# Designing a nanobody against a DNA-binding helix-turn-helix protein

An asparagine sits in a helix of our target, a DNA-binding helix-turn-helix protein, and two loops of the starting nanobody reach it with hydrogen bonds. Around it lie exposed backbone, hydrophobic side chains and a few charges.

Target: MDNVKFSLAAARVNAGYTQAEVAKMLHKTPQTIVNWENGRSPIDTANFVFLCELYKVPQSFIFVPSKST

Starting nanobody: QVQLQESGGGLVQAGDSLRLSCAASGRSSSYFSMGWFRQAPGKEREFVAGINATGRITHYADFVKGRFTISRDNVKNTVYLQMNSLKPEDTAVYYCAAAYFIAEIRNPNGLQYWGQGTQVTVSS

Structure prediction before any mutation:
Amino acid sequence: MDNVKFSLAAARVNAGYTQAEVAKMLHKTPQTIVNWENGRSPIDTANFVFLCELYKVPQSFIFVPSKST
Amino acid sequence: QVQLQESGGGLVQAGDSLRLSCAASGRSSSYFSMGWFRQAPGKEREFVAGINATGRITHYADFVKGRFTISRDNVKNTVYLQMNSLKPEDTAVYYCAAAYFIAEIRNPNGLQYWGQGTQVTVSS
């Protein structure tokens, strides 16, 4: 059942949002959304939870490439 | 675990309207993209319309030409197909289907969650 994996970008596109729309809702720049989606910047837990609720995707379905050091 | 239940089919005259409903239940059903397909006797099942979980994306088959509208009520977890200006060639069994990805909703071969279907008959 829970074998579904979205990239963060795929979840956004599947939900019907542009990067600019998401950025506006979070009071961020579109480049911030781009950087989260391509892995150039880590996404913090609070913003990740918000995005999953916005996109109507369970958190467990999203693959977030994050390497904690 | 996922169940889809269609309703609203019936016999109508050409030019009439019908509204089909598809109620989804089961684990994670509120996250589904949902679609309608139809199958006339002797024909392949064909895509009619689809809507994603947020309701922000809709897709329609070309033959719809603005006559049908897909919508959803996420409180009831129900998807609707409003069918206006019905024609005899719209006569078919209409099936509800579900997938997590809206991109997959058009391809019936990849969809595992289906309702039992509801008959729509349009007389001339």

All structures and binding outcomes here come from computed predictions, not measurements. Numbering is sequential along each chain and follows no antibody scheme.

The asparagine is target N14. The binder's CDR2 follows target N14 to Y17, CDR1 lies against target K56, V57 and P58, and CDR3 meets target V4, F6, N14 and F61. Each step alters the working design, the best so far.

## Step 1: S33->D

Binder S33, in CDR1, has no lasting contact with the target. With aspartate here, the nanobody is far less likely to bind, by the model. D33 only grazes target N14, but CDR3 shifts: Y100 loses its backbone hydrogen bond to N14, Y100 and F101 leave target V4, and F101 meets target A11 and N14. A charge so near the asparagine may disturb its pairing. S33 stays.

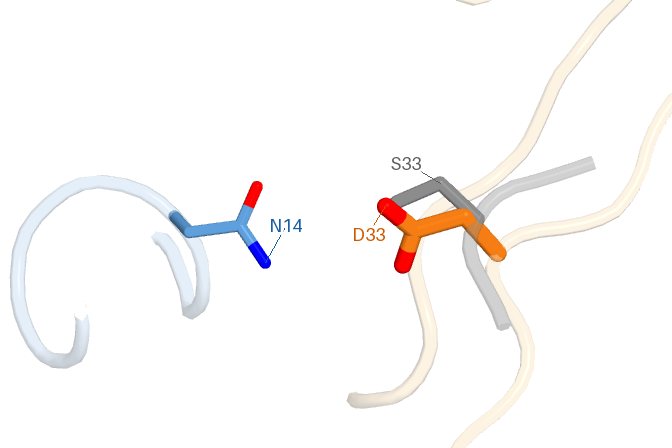
S33->D beside target N14, with the old side chain gray, the new one orange and target residues blue. Throughout, dashed lines are the polar contacts of just the one model drawn; some don't hold up in repeat predictions, and the text doesn't count them.

## Step 2: Y31->K + Y100->N

In CDR1, Y31 rests on target K56, V57 and P58. In CDR3, Y100 covers target V4 and F61 while its backbone bonds to N14. The model rates the pair far less likely to bind and cannot place the variant reliably. Trading two rings for polar side chains plausibly removes too much nonpolar surface, though neither substitution can be blamed alone. Both are dropped.

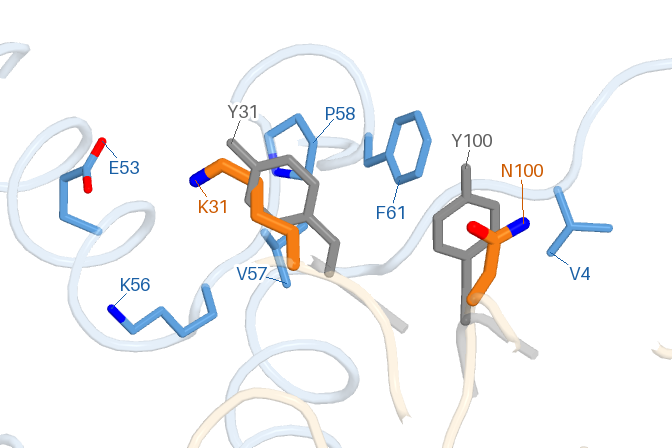
Y31->K + Y100->N with target V4, E53, K56, V57, P58 and F61.

## Step 3: A53->G + A103->S

A53 in CDR2 lies against target K56, while A103 in CDR3 has no regular partner. Predicted binding becomes less likely, so both alanines remain. G53 hardly reaches K56, S103 stays out of contact, and binder Y100 and Y113 pick up target M1. Losing the methyl at 53 may loosen CDR2, but the serine could also contribute.

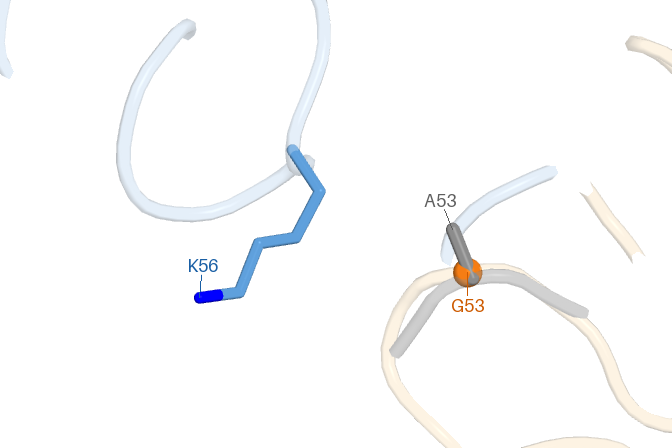
A53->G beside target K56.

## Step 4: Y100->Q

Binder Y100, the partner of target V4, F61 and N14, now changes alone. By the model, this variant is less likely to bind. Q100 merely brushes target V4, F6, N14 and F61, and the backbone hydrogen bond is gone. A polar amide seems a poor match for this hydrophobic patch, and the working design is unchanged.

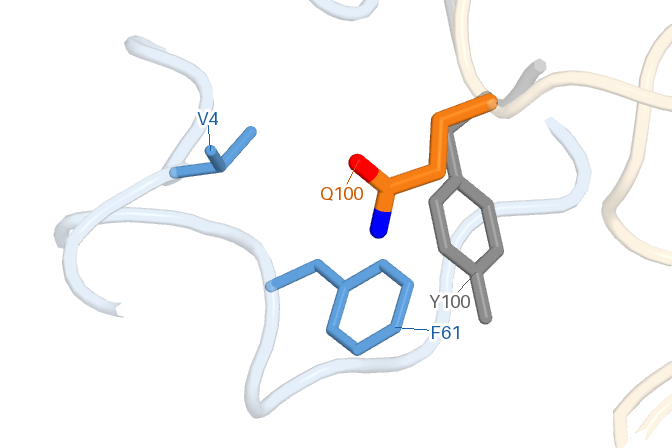
Y100->Q with target V4 and F61.

## Step 5: R27->W

R27 in CDR1 makes only glancing contact with target M1. Tryptophan leaves the design less likely to bind in the model and is discarded. W27 finds no stable partner, and binder Y100 loses target V4. The bulky ring may disturb neighbouring loops without adding any packing.

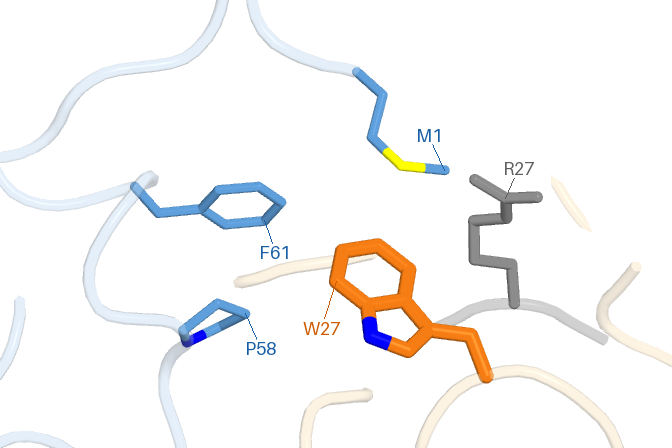
R27->W with target M1, P58 and F61.

## Step 6: S28->T

S28, also in CDR1, has no persistent target contact. The threonine variant is more likely to bind, by the model, and becomes the working design. T28 has no persistent contact at this stage either, so the contacts do not explain the gain.

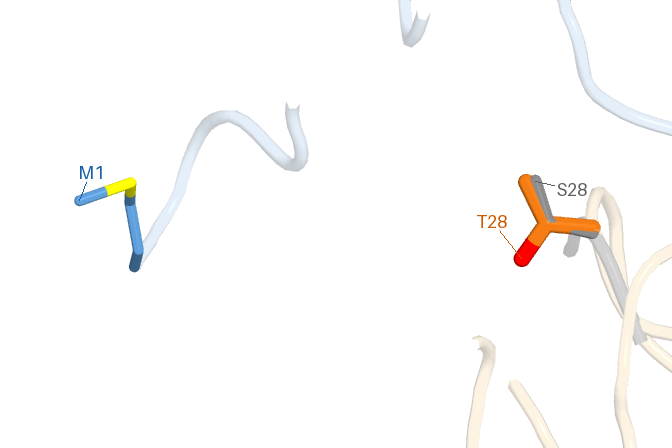
S28->T with target M1.

## Step 7: S30->R + R56->T

S30 in CDR1 skims target K56. The binder's R56, in CDR2, hydrogen-bonds to the backbone of target G16, lies along G16 and Y17, and forms a salt bridge with E21. Together the substitutions make predicted binding less likely, and neither is kept. R30 just reaches target E53. T56 touches target Y17 and bonds to the A15 backbone, but the salt bridge is lost. That loss is a plausible cause, although the effects are not separated.

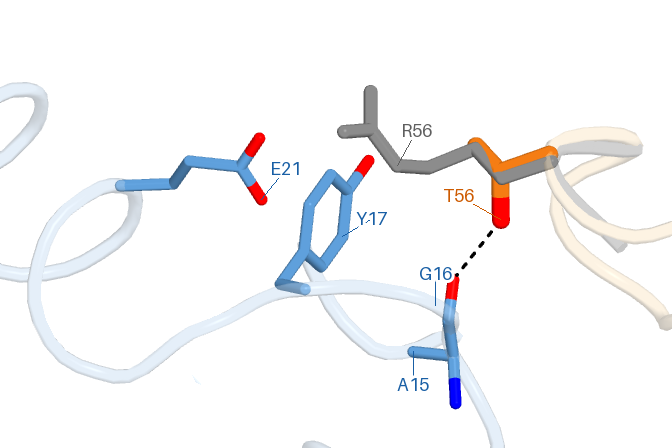
R56->T with target A15, G16, Y17 and E21.

## Step 8: N52->H + F101->Y

N52 in CDR2 hydrogen-bonds to the backbone of target N14 and A15, and F101 in CDR3 sits on target V4 and F6. The model finds this variant far less likely to bind, with no dependable arrangement of the complex. Histidine may not fit the backbone pairing, or the added hydroxyl may suit the nonpolar patch poorly. Both are set aside.

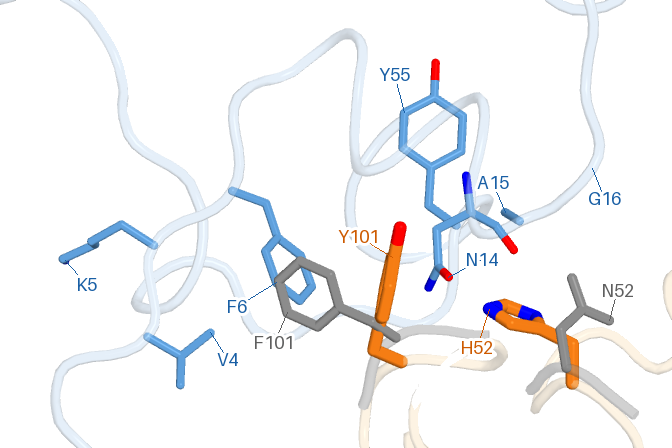
N52->H + F101->Y with target V4, K5, F6, N14, A15, G16 and Y55.

## Step 9: Y31->S + Y100->L

Binder Y31 covers target K56, V57 and P58, while binder Y100 meets target V4, F61 and N14. The result is more likely to bind, by the model, and both substitutions carry forward. S31 hydrogen-bonds to the backbone of target K56, although binder A53 loses its contact with that lysine. L100 keeps the backbone bond to N14 and nestles against target K5, F6 and F61. Serine's short reach probably suits exposed backbone, and leucine suits the aromatic patch, but the gain belongs to the pair.

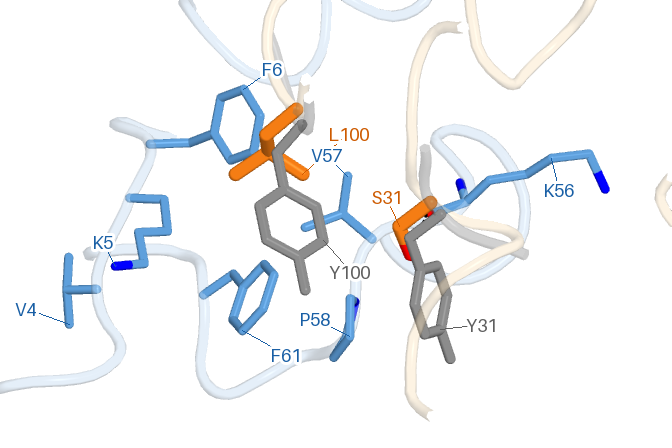
Y31->S + Y100->L with target V4, K5, F6, K56, V57, P58 and F61.

## Step 10: S30->F + L111->Q

Binder S30 still only skims target K56, and L111 in CDR3 has no steady partner. In the model, binding becomes more likely, so the working design takes both substitutions. F30 spreads over target K56, V57 and P58, binder S31 gains contact with V57, and Q111 stays off the interface. The ring probably helps by covering the surface that Y31 vacated, though an indirect contribution from Q111 cannot be excluded.

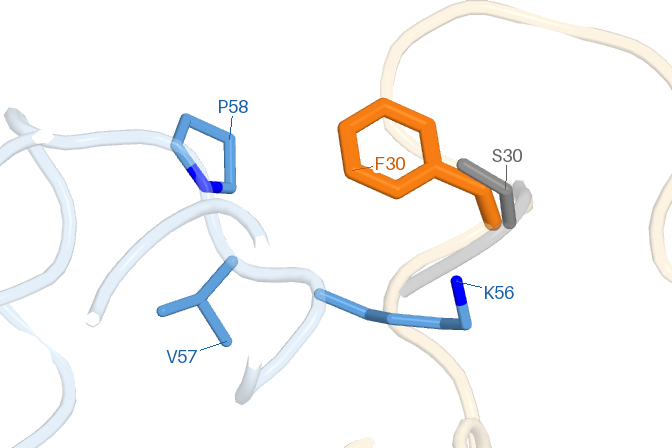
S30->F with target K56, V57 and P58.

## Step 11: A53->K

In the working design, binder A53 again rests against target K56. Lysine makes the nanobody far less likely to bind, by the model, and no trustworthy placement emerges. A long, positive side chain may be both crowded here and repelled by the target's lysine. Alanine stays.

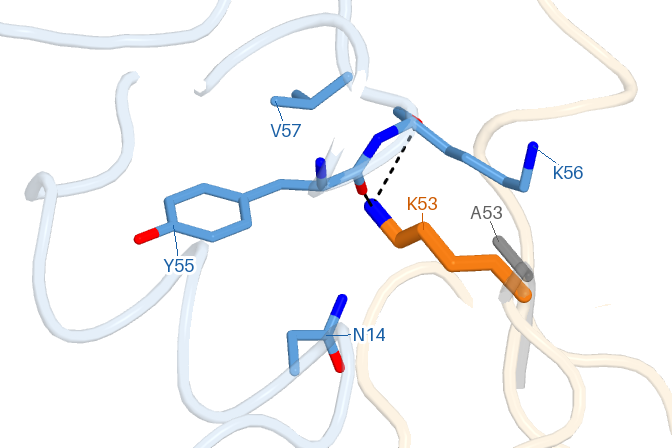
A53->K with target N14, Y55, K56 and V57.

## Step 12: R56->P

Binder R56 engages target G16, Y17 and E21. With proline, predicted binding is far less likely, and the complex has no reliable geometry. Proline cannot supply arginine's salt bridge or side-chain hydrogen bonds, and its ring may also bend CDR2. Arginine is retained.

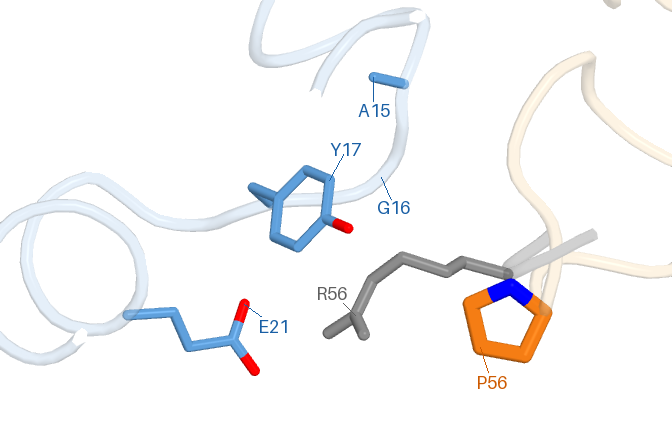
R56->P, laid onto the earlier design's pose, with target A15, G16, Y17 and E21.

## Step 13: F30->V + F101->L

Binder F30 covers target K56, V57 and P58, and binder F101 now touches target F6. The model judges the pair far less likely to bind, so both phenylalanines stay. V30 meets target P58 and F61, while L101 keeps F6. Elsewhere in the binder, T28 loses a contact it has acquired with target F61, and L100 gains target V4. S31 rests against target K56 but loses its hydrogen bond and its contact with V57. The smaller valine may let CDR1 slip, though losing the ring at 101 could matter too.

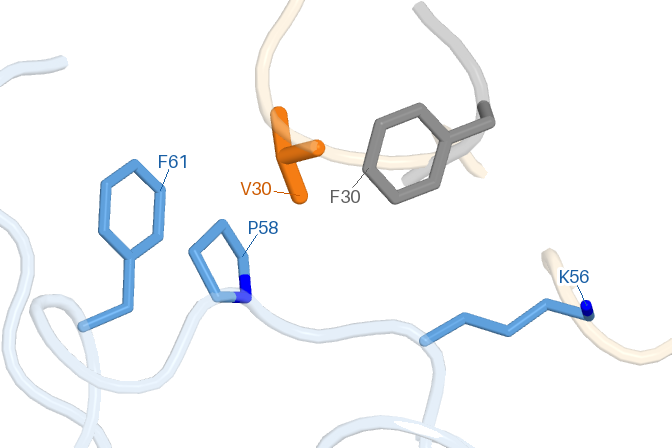
F30->V with target K56, P58 and F61, the old binder laid onto the new pose.

## Step 14: S31->Y

Binder S31 bonds to the backbone of target K56 and touches V57. Restoring the original tyrosine makes binding less likely, by the model. Y31 reclaims target K56, V57 and P58 without the hydrogen bond, while binder F30 loses K56 and V57, and binder T28 loses target F61. The neighbouring rings appear to compete for one surface. Serine remains.

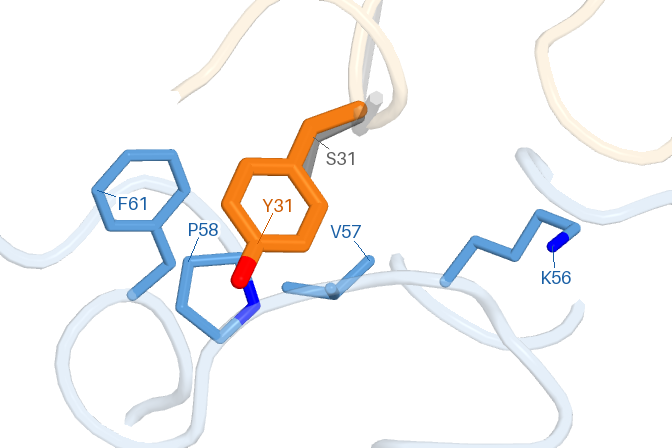
S31->Y with target K56, V57, P58 and F61.

## Step 15: I102->V

I102 in CDR3 leans on target N14 and hydrogen-bonds to it through its own backbone. The variant is about as likely to bind as before in the model, and the working design keeps isoleucine. V102 preserves both interactions, which suggests that isoleucine's extra carbon contributes little.

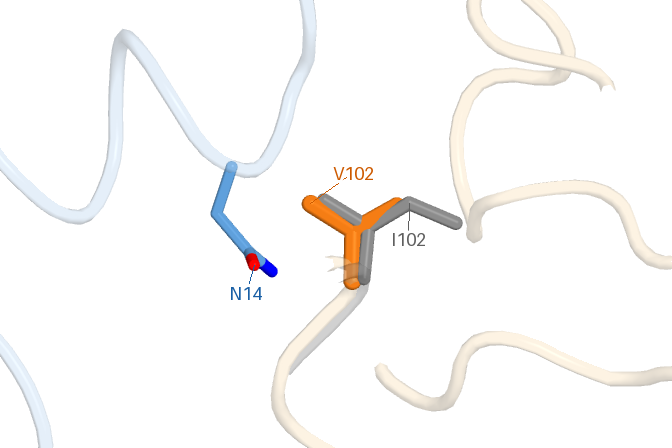
I102->V beside target N14.

## Step 16: S31->Y + R56->Y

Binder S31 contacts target K56 and V57, and binder R56 contacts target G16, Y17 and E21. By the model, the double tyrosine variant is far less likely to bind, and its position on the target is uncertain. It fares worse than S31->Y alone, pointing to an added cost at binder position 56, perhaps because tyrosine cannot form the salt bridge. Neither is adopted.

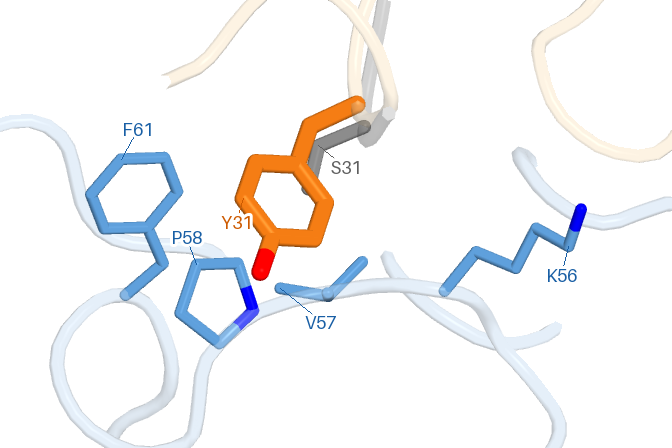
S31->Y, one substitution of the pair, with target K56, V57, P58 and F61.

## What this target wants

The best design is the one from step 10, carrying S28->T + S30->F + Y31->S + Y100->L + L111->Q. By the model, it is far more likely to bind than the starting nanobody, and its interface is predicted with confidence.

Final nanobody: QVQLQESGGGLVQAGDSLRLSCAASGRTSFSFSMGWFRQAPGKEREFVAGINATGRITHYADFVKGRFTISRDNVKNTVYLQMNSLKPEDTAVYYCAAALFIAEIRNPNGQQYWGQGTQVTVSS

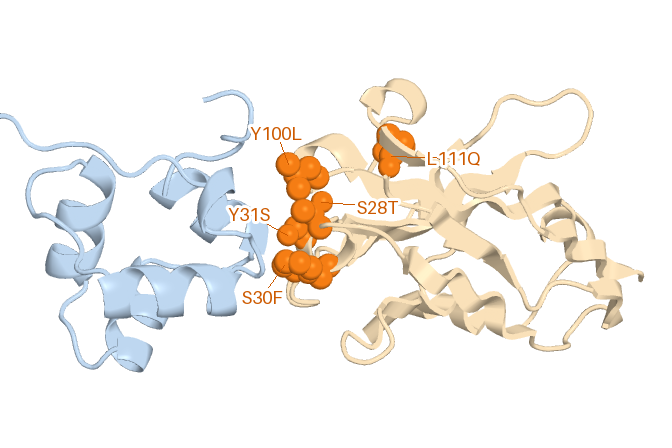
The final complex, with the target pale blue, the binder pale orange and side chains that differ from the start as orange spheres.

The predictions favor keeping the hydrogen bonds around target N14. Binder N52 and T54 pair with the target backbone there, while the backbones of binder 100 and 102 bond to N14 itself. Isoleucine and valine serve about equally at 102. At binder 56, arginine is preferred, reaching target E21 while holding G16 and Y17.

On the nonpolar surfaces, the predictions favor a hydrophobic side chain at binder 100, with leucine against target F6 and F61, and phenylalanine retained at 101. In CDR1, the preferred arrangement puts a single ring, F30, over target K56, V57 and P58, with a small hydrogen-bonding serine at 31 and threonine at 28.

The binder substitutions they disfavor individually are tryptophan at 27, aspartate at 33, lysine in place of the small alanine at 53, proline at 56, polar glutamine at 100, and a second ring at 31 beside F30.